# Side-chain substitutions in a minibinder for a nuclear transport factor 2 family protein

The target is a nuclear transport factor 2 family protein from Streptomycetaceae.

Target sequence: MKTWTEQPAEADVEDTVRRYFEHLRARRIPEAEQLVDHTYTSVRHVLESLWSGSVEADGIVDGEESPFTAGEWERDFSWLDELALADFSWGHTGSHVYVTITYHERVIEVALSFWIKPTDAGWHLSGPATLW

Starting binder sequence: RLFAVVESYKGDRNEEEIADAVVLYIDFIRKRRGPEATEELLRERFEFYLPSFGEEENIKVARKAFDERIEVLNQ

Co-folded model of the target and the binder:
């Protein structure tokens, strides 16, 4: 598990979140799990939420084709390349951050939030929570 | 629709951190919905989010933070 000896600077946390997504995009799941403590979630839940949020943001109406076909997200993670980490929003304590994600410049219907948690082993990133 | 995943708020967060989470959530909804983020919409979404705070003590803190934030926004 990645840890810091002191509460990390916001820029270091943002870099770590970007690396987390790089690992997800490359299907390097164990590497992603070394950056974030998923005690209350899973990478599968994160991916399902990102997929579902992207489908809803795409505005597909009945009868229109969607790039987000049911079940295909598990076969090929390249759809994650279409998502951008658009903004990081920090709480005043520096312990909580929301990541706004876009699909083709549209905010998807879910945000990811991460907590920076002190433990006996140091500070680590926890989450993400999926917030709709 | 799908769950907000409950973070470990149970004993892990102080009242200031709970208040931060509430403000960040309100700000996220306002960013996503723009003019459609009325007080009514914010309350509806907040009620969905509330169980994520877990214990009733934390939920009371979250409700107080929500009401205070709404009051600020209405000024």

All structures and changes in binding described here are predicted, not measured.

## Helix 1 and the target's strands

The first candidate changes D to L at binder position 20, and predicted binding deteriorates sharply. In the starting design, which remains the reference, D20 on helix 1 rests against target G91 and H92 and hydrogen bonds to the backbone of H92 and T93 and to the T93 side chain. The variant cannot be placed reliably, so its contacts are unknown, but leucine's inability to accept those bonds is a likely cause.

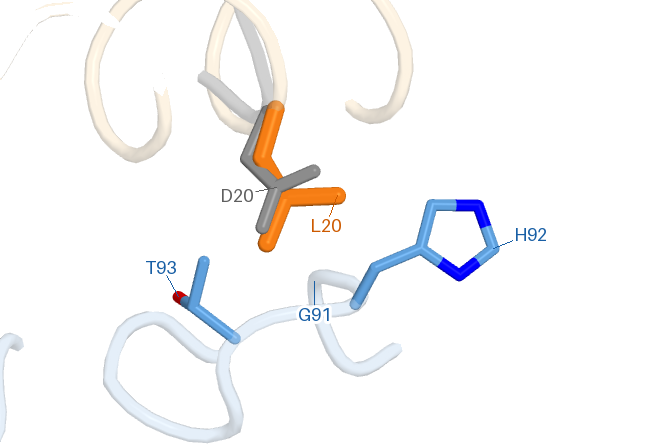
D to L at position 20, overlaid on the earlier pose, with the old side chain gray, the new one orange and target G91, H92 and T93 blue. Dashes in these pictures mark polar contacts in a single prediction; the text goes by what most predictions agree on, which may be fewer bonds.

The candidate with L to Q at position 24 is predicted to bind about as well as the reference, which is retained. Leucine lies across target S89, W90, G91, H96 and Y98. Glutamine still touches H96 and Y98 and adds hydrogen bonds to H96 and the S89 backbone, which may compensate for the lost packing.

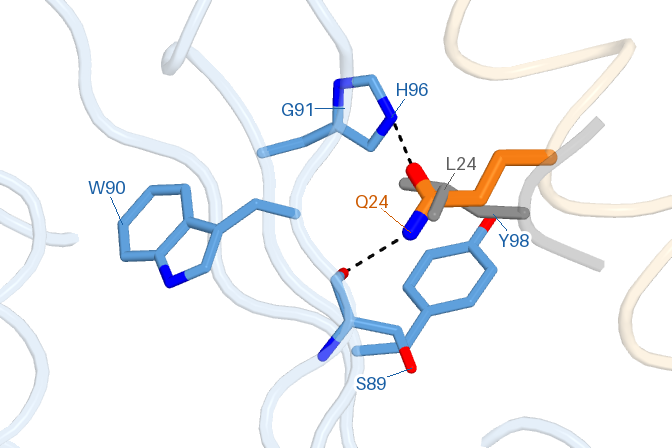
L to Q at position 24, with target S89, W90, G91, H96 and Y98.

A binder bearing E to M at position 7, L to M at position 24 and Y to F at position 25 is expected to hold the target about as well as the reference, and is not adopted. M7 exchanges target W115 for Y40, S126 and G127, while the flexible M24 preserves most of leucine's contacts. F25 lacks the hydroxyl that bonded to the target's W132 backbone, but its own backbone bonds to target Y98. The pose shifts, with gains and losses apparently in balance.

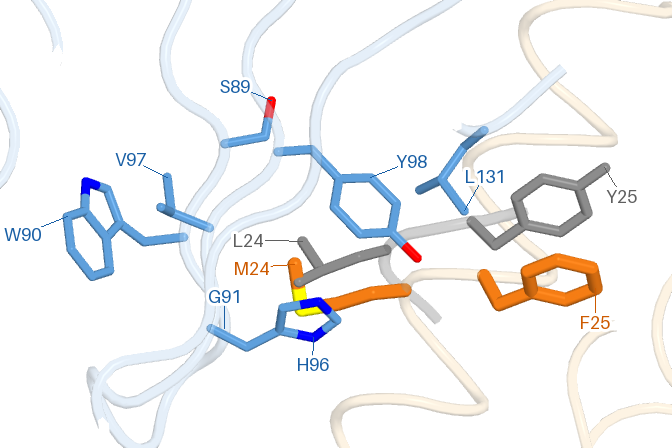
L to M at position 24 and Y to F at position 25, with target residues including W90, H96 and Y98.

For S to V at position 8, Y to L at position 25 and V to E at position 72, the prediction is that binding improves, and this candidate becomes the reference. V8 leaves target Y40 and grazes W115. L25 gives up the bond to target W132 and only brushes Y98 and L131, while position 72, on helix 3, makes no lasting contact before or after. Elsewhere, binder D20 gains packing with target T93, and binder R1 a salt bridge to target E56, but salt bridges to target E109 disappear. These contacts do not clearly explain the gain.

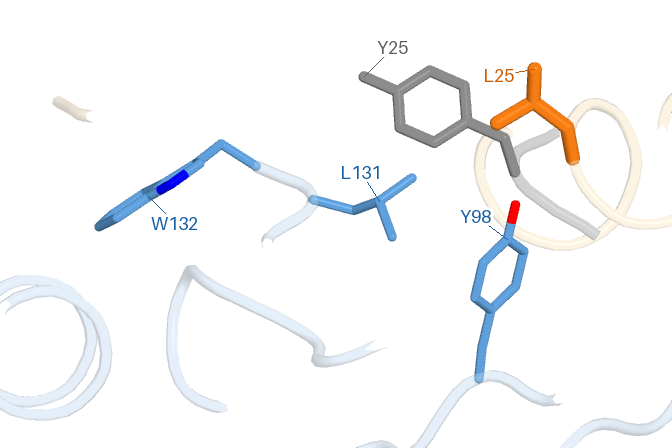
Y to L at position 25, with target Y98, L131 and W132.

The candidate combining L to W at position 2, R to Y at position 13 and L to W at position 24 is modelled to bind worse. W2 has no stable partner, and Y13 settles against target H96 and W115. W24 leaves leucine's site for target Y98, A111 and L131, and in the altered pose binder D20 loses target T93. The bulky ring at position 24 is a plausible cause, though it is not isolated here.

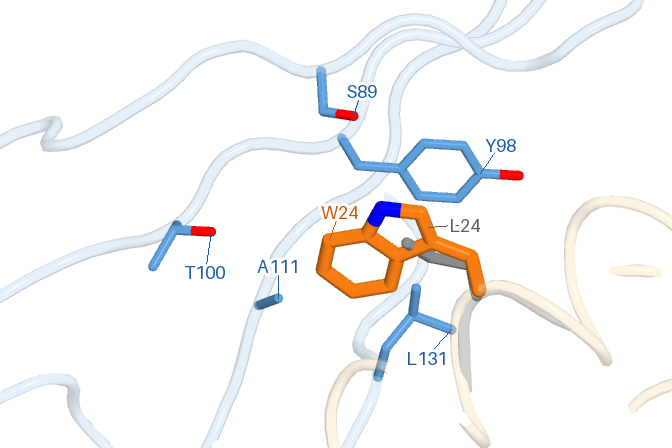
L to W at position 24, with the old binder overlaid on the new pose beside target S89, Y98, T100, A111 and L131.

## The N-terminal loop and the helical face

The binder bearing L to P at position 2 and F to V at position 3 is predicted to stick better than the reference, and replaces it. Where L2 only skimmed target W132, P2 sits against both W132 and S52. V3 surrenders phenylalanine's contact with W132 and lightly touches target H45 and T130. Further along the loop, binder V5 gains target H45 and binder V8 gains target Y40. Proline's rigidity or valine's smaller size may help the loop lie along the target, but their effects cannot be separated.

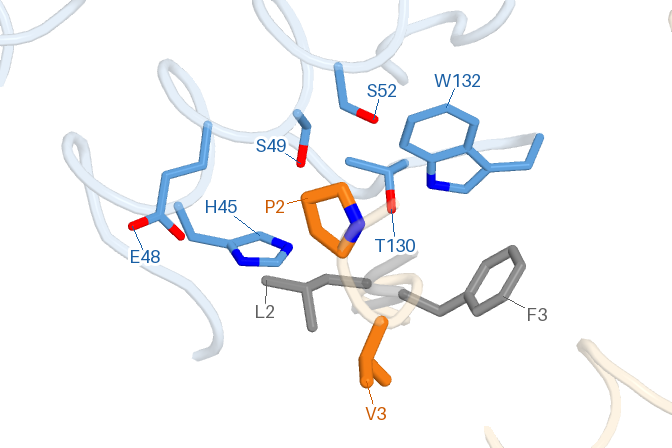
L to P at position 2 and F to V at position 3, with target H45, E48, S49, S52, T130 and W132.

With A to L at position 21, computed binding deteriorates. Alanine fits against target W115, whereas leucine makes only glancing contact with target H96 and L131. The binder moves, and its loop loses packing with target T41, H45 and W115. This suggests that there is room here only for a small side chain.

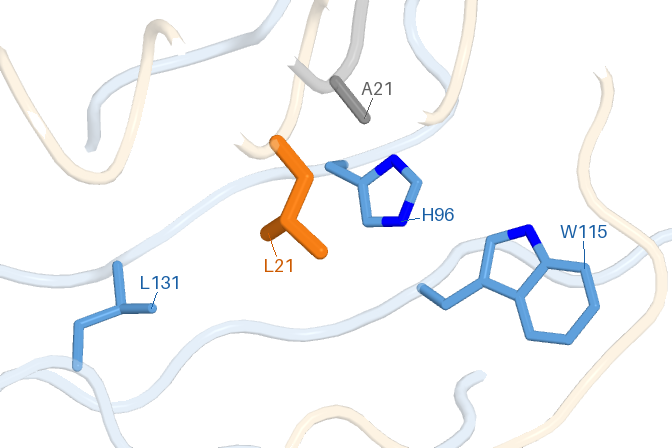
A to L at position 21, with target H96, W115 and L131.

The candidate with L to K at position 25 is predicted to bind worse. Leucine's nonpolar contact with target L131 gives way to packing and a hydrogen bond with target Y98. Binder L24 also loses target G91, and binder F28 loses target S89. The new polar bonds, including a salt bridge from binder R32 to target E109, apparently do not repay the lost packing.

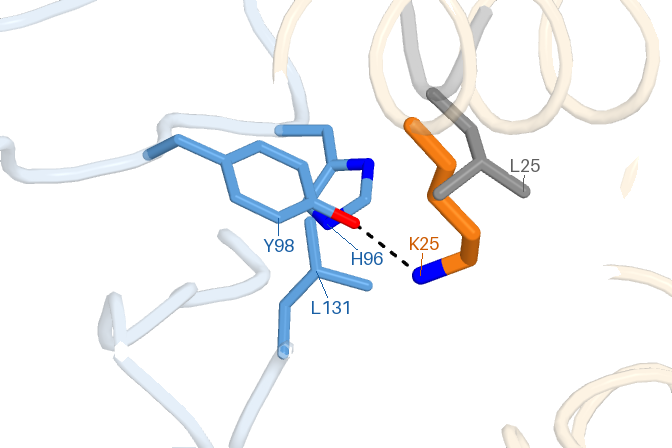
L to K at position 25, with target H96, Y98 and L131.

A binder carrying V to I at position 8 and L to F at position 24 is expected to hold less well than the reference. I8 leaves target Y40 and scarcely reaches A129, T130 and L131. F24 keeps target S89 and Y98 but trades W90, G91 and H96 for A111 and L131 as the pose changes. The resemblance to tryptophan suggests that a rigid ring fits leucine's site poorly.

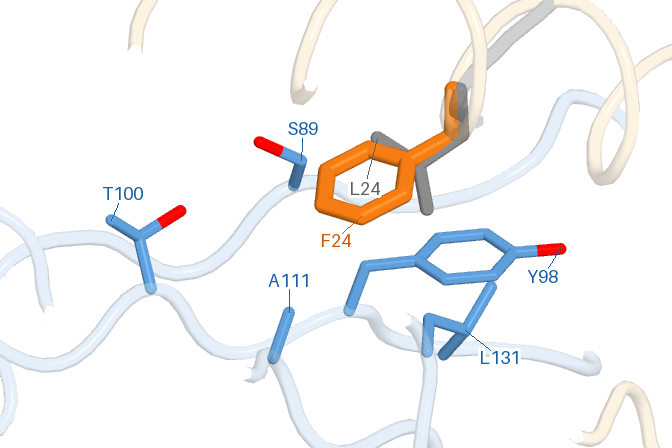
L to F at position 24, with the old binder overlaid on the new pose beside target S89, Y98, T100, A111 and L131.

For V to A at position 8, L to Y at position 25 and F to H at position 28, the result is weaker predicted binding. A8 no longer reaches target Y40, while Y25 recovers its bond to the target's W132 backbone. H28 stays against target Y98 and A111, but replaces packing on S89 and L131 with hydrogen bonds to the E109 and L131 backbones. The binder shifts and its E7 loses target W115 and S126, so a loosened loop may outweigh the added bonds.

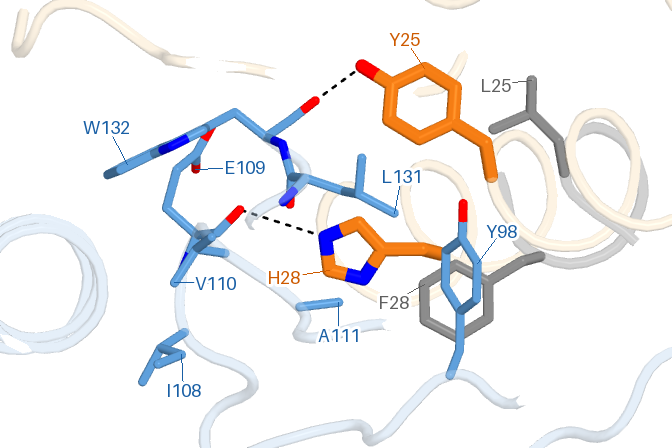
F to H at position 28 and L to Y at position 25, with target residues including Y98, E109, A111, L131 and W132.

The candidate with D to E at position 20, A to Q at position 21 and I to L at position 29 is computed to bind worse. E20 retains the bonds to the target's H92 and T93 backbones but loses its other contacts with H92. Q21 touches target H96 as well as W115, and position 29 exchanges a faint contact with target L131 for one with W132. Longer side chains at positions 20 and 21 may account for the displaced pose, in which binder V5 and E7 lose contacts.

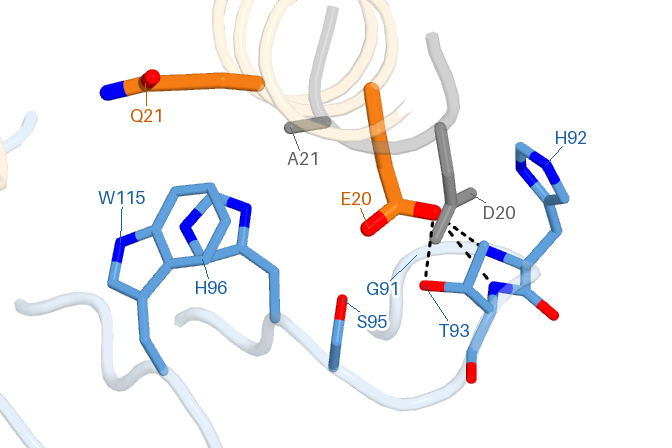
D to E at position 20 and A to Q at position 21, with target G91, H92, T93, S95, H96 and W115.

The binder bearing V to S at position 8, F to H at position 28 and Y to F at position 49 is predicted to stick far less well than the reference. S8 releases target Y40, and H28 again gives up packing with target S89 and L131. On helix 2, F49 still touches target L131 but cannot make tyrosine's bond to the W132 backbone. Losses in separate regions may add up, although their individual shares are unknown.

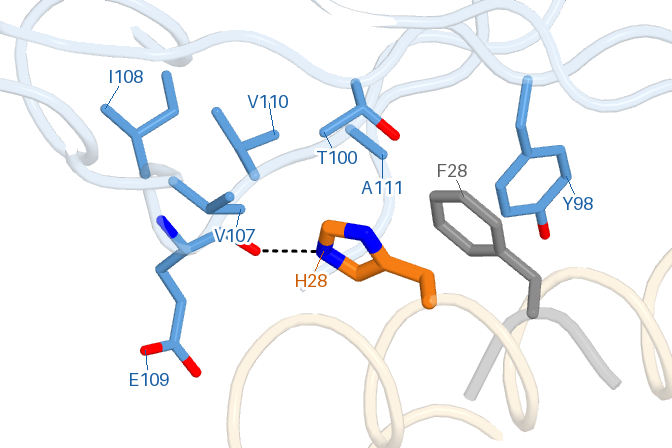
F to H at position 28, with target residues including Y98, E109 and A111.

## The middle of the loop and helix 1

With A to E at position 4, predicted binding improves, and the substitution is carried into a new reference. Alanine only grazed target T130 and W132, whereas glutamate lies against W132, and binder E7 gains packing with target S126. No salt bridge appears for E4, so the benefit may come from its longer reach to the indole more than from its charge.

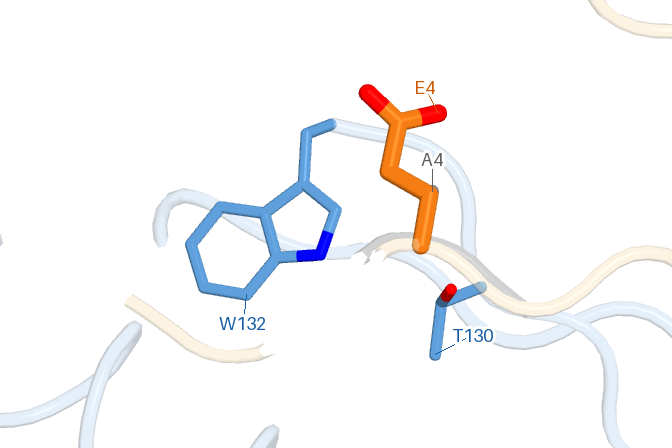
A to E at position 4, with target T130 and W132.

The candidate with V to S at position 8 and L to H at position 24 is modelled to bind much worse. S8 exchanges target Y40 and K117 for hydrogen bonds to T130. Of leucine's partners, H24 keeps only target Y98, and it now engages W132 as the binder's R1 and P2 lose that residue. Since glutamine was tolerated at position 24, ring shape is a likelier problem there than polarity, though S8 may also contribute.

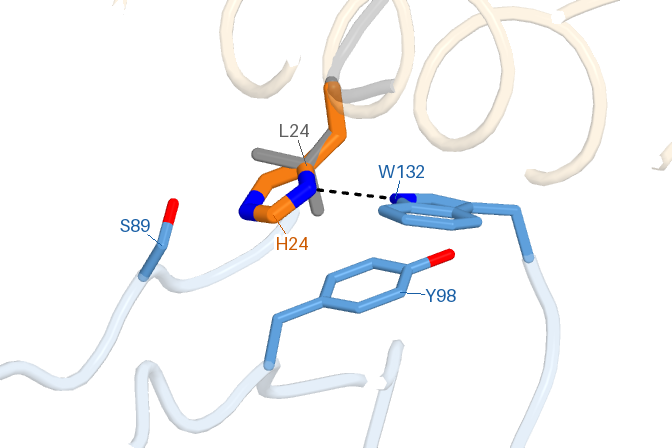
L to H at position 24, with the old binder overlaid on the new pose beside target S89, Y98 and W132.

A binder with only L to W at position 24 is expected to hold far more weakly than the reference. Tryptophan meets target Y98 and A111, abandoning S89, W90, G91 and H96. In the shifted pose, the binder's N terminus also loses contacts with target E48, S52 and W132. This candidate isolates the substitution, and suggests that a poor fit in the helix can unseat the distant loop.

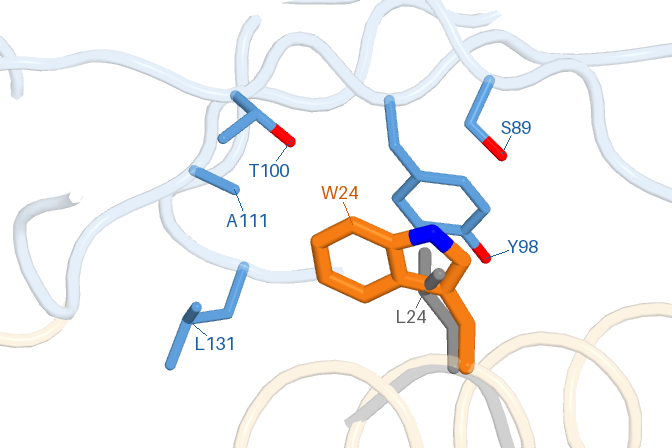
L to W at position 24, with target S89, Y98, T100, A111 and L131 and the old binder overlaid on the new pose.

For V to P at position 6, computed binding deteriorates greatly. Valine hardly touched target Y40, and proline gains packing with target A129 and T130. However, binder P2 loses target E48 and S52, and the backbone of binder V3 loses its bond to target H45. Proline's restricted backbone probably bends the loop away from the target's helix.

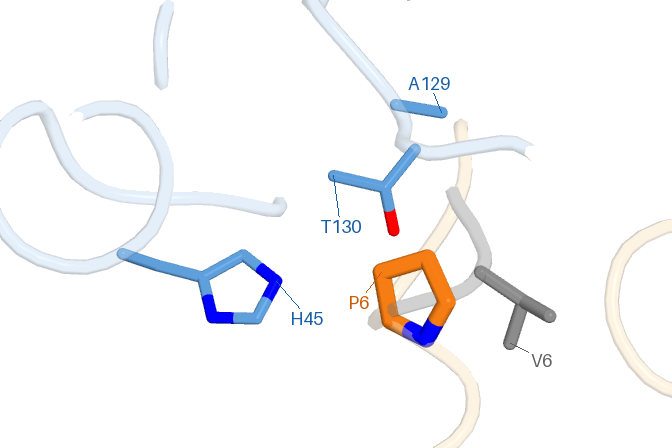
V to P at position 6, with the old binder overlaid on the new pose beside target H45, A129 and T130.

The candidate with E to D at position 16 and L to W at position 24 is predicted to bind far worse. The shorter D16 only brushes target H92 and T93, where glutamate rested on T93. W24 again moves to target Y98, A111 and L131, and binder P2, V3 and E4 lose contacts. Tryptophan alone had a similarly large effect, so the role of D16 is unresolved.

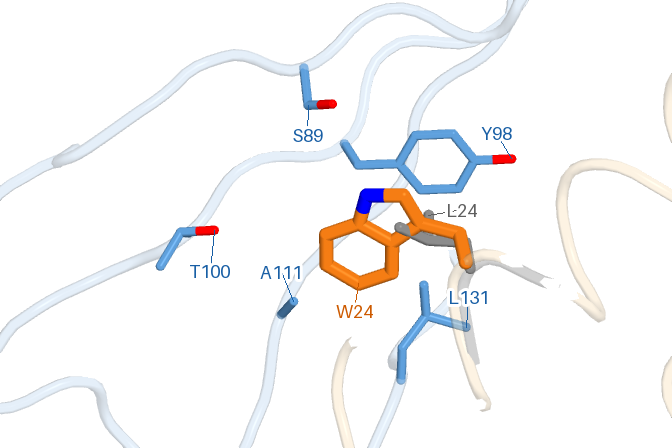
L to W at position 24 near target S89, Y98, T100, A111 and L131, with the old binder overlaid on the new pose.

## The interface as a whole

The best design carries L to P at position 2, F to V at position 3, A to E at position 4, S to V at position 8, Y to L at position 25 and V to E at position 72. It is predicted to bind far better than the starting design, and its interface is modelled with confidence.

Final binder sequence: RPVEVVEVYKGDRNEEEIADAVVLLIDFIRKRRGPEATEELLRERFEFYLPSFGEEENIKVARKAFDERIEELNQ

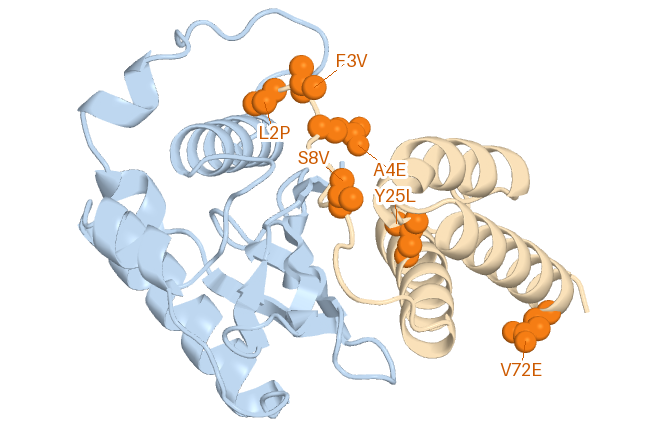
The final complex, with the target pale blue, the binder pale orange and the side chains that differ from the start as orange spheres.

The predictions favor a binder whose first helix lies closely against the target's strands. Aspartate at position 20 bonds to the target loop at H92 and T93, and a small alanine at 21 fits against target W115. Position 24 suits leucine, spanning target S89 to G91, H96 and Y98, with glutamine and apparently methionine tolerated. Leucine is preferred to lysine at 25. Phenylalanine at 28 and tyrosine at 49 cover target L131, although both were changed only in combination with other positions.

They also favor an N-terminal loop in close contact with the target. Proline at position 2, introduced with valine at 3, meets the target's helix and W132, and glutamate at 4 also rests on W132. Binder V5 pairs its backbone with target T130, binder E7 forms a salt bridge with target K117, and valine at 8 covers target Y40. The predictions argue against leucine at 20, added bulk at 21, aromatic rings at 24 and proline at 6, and suggest caution over any new contact that comes at the cost of unseating the loop.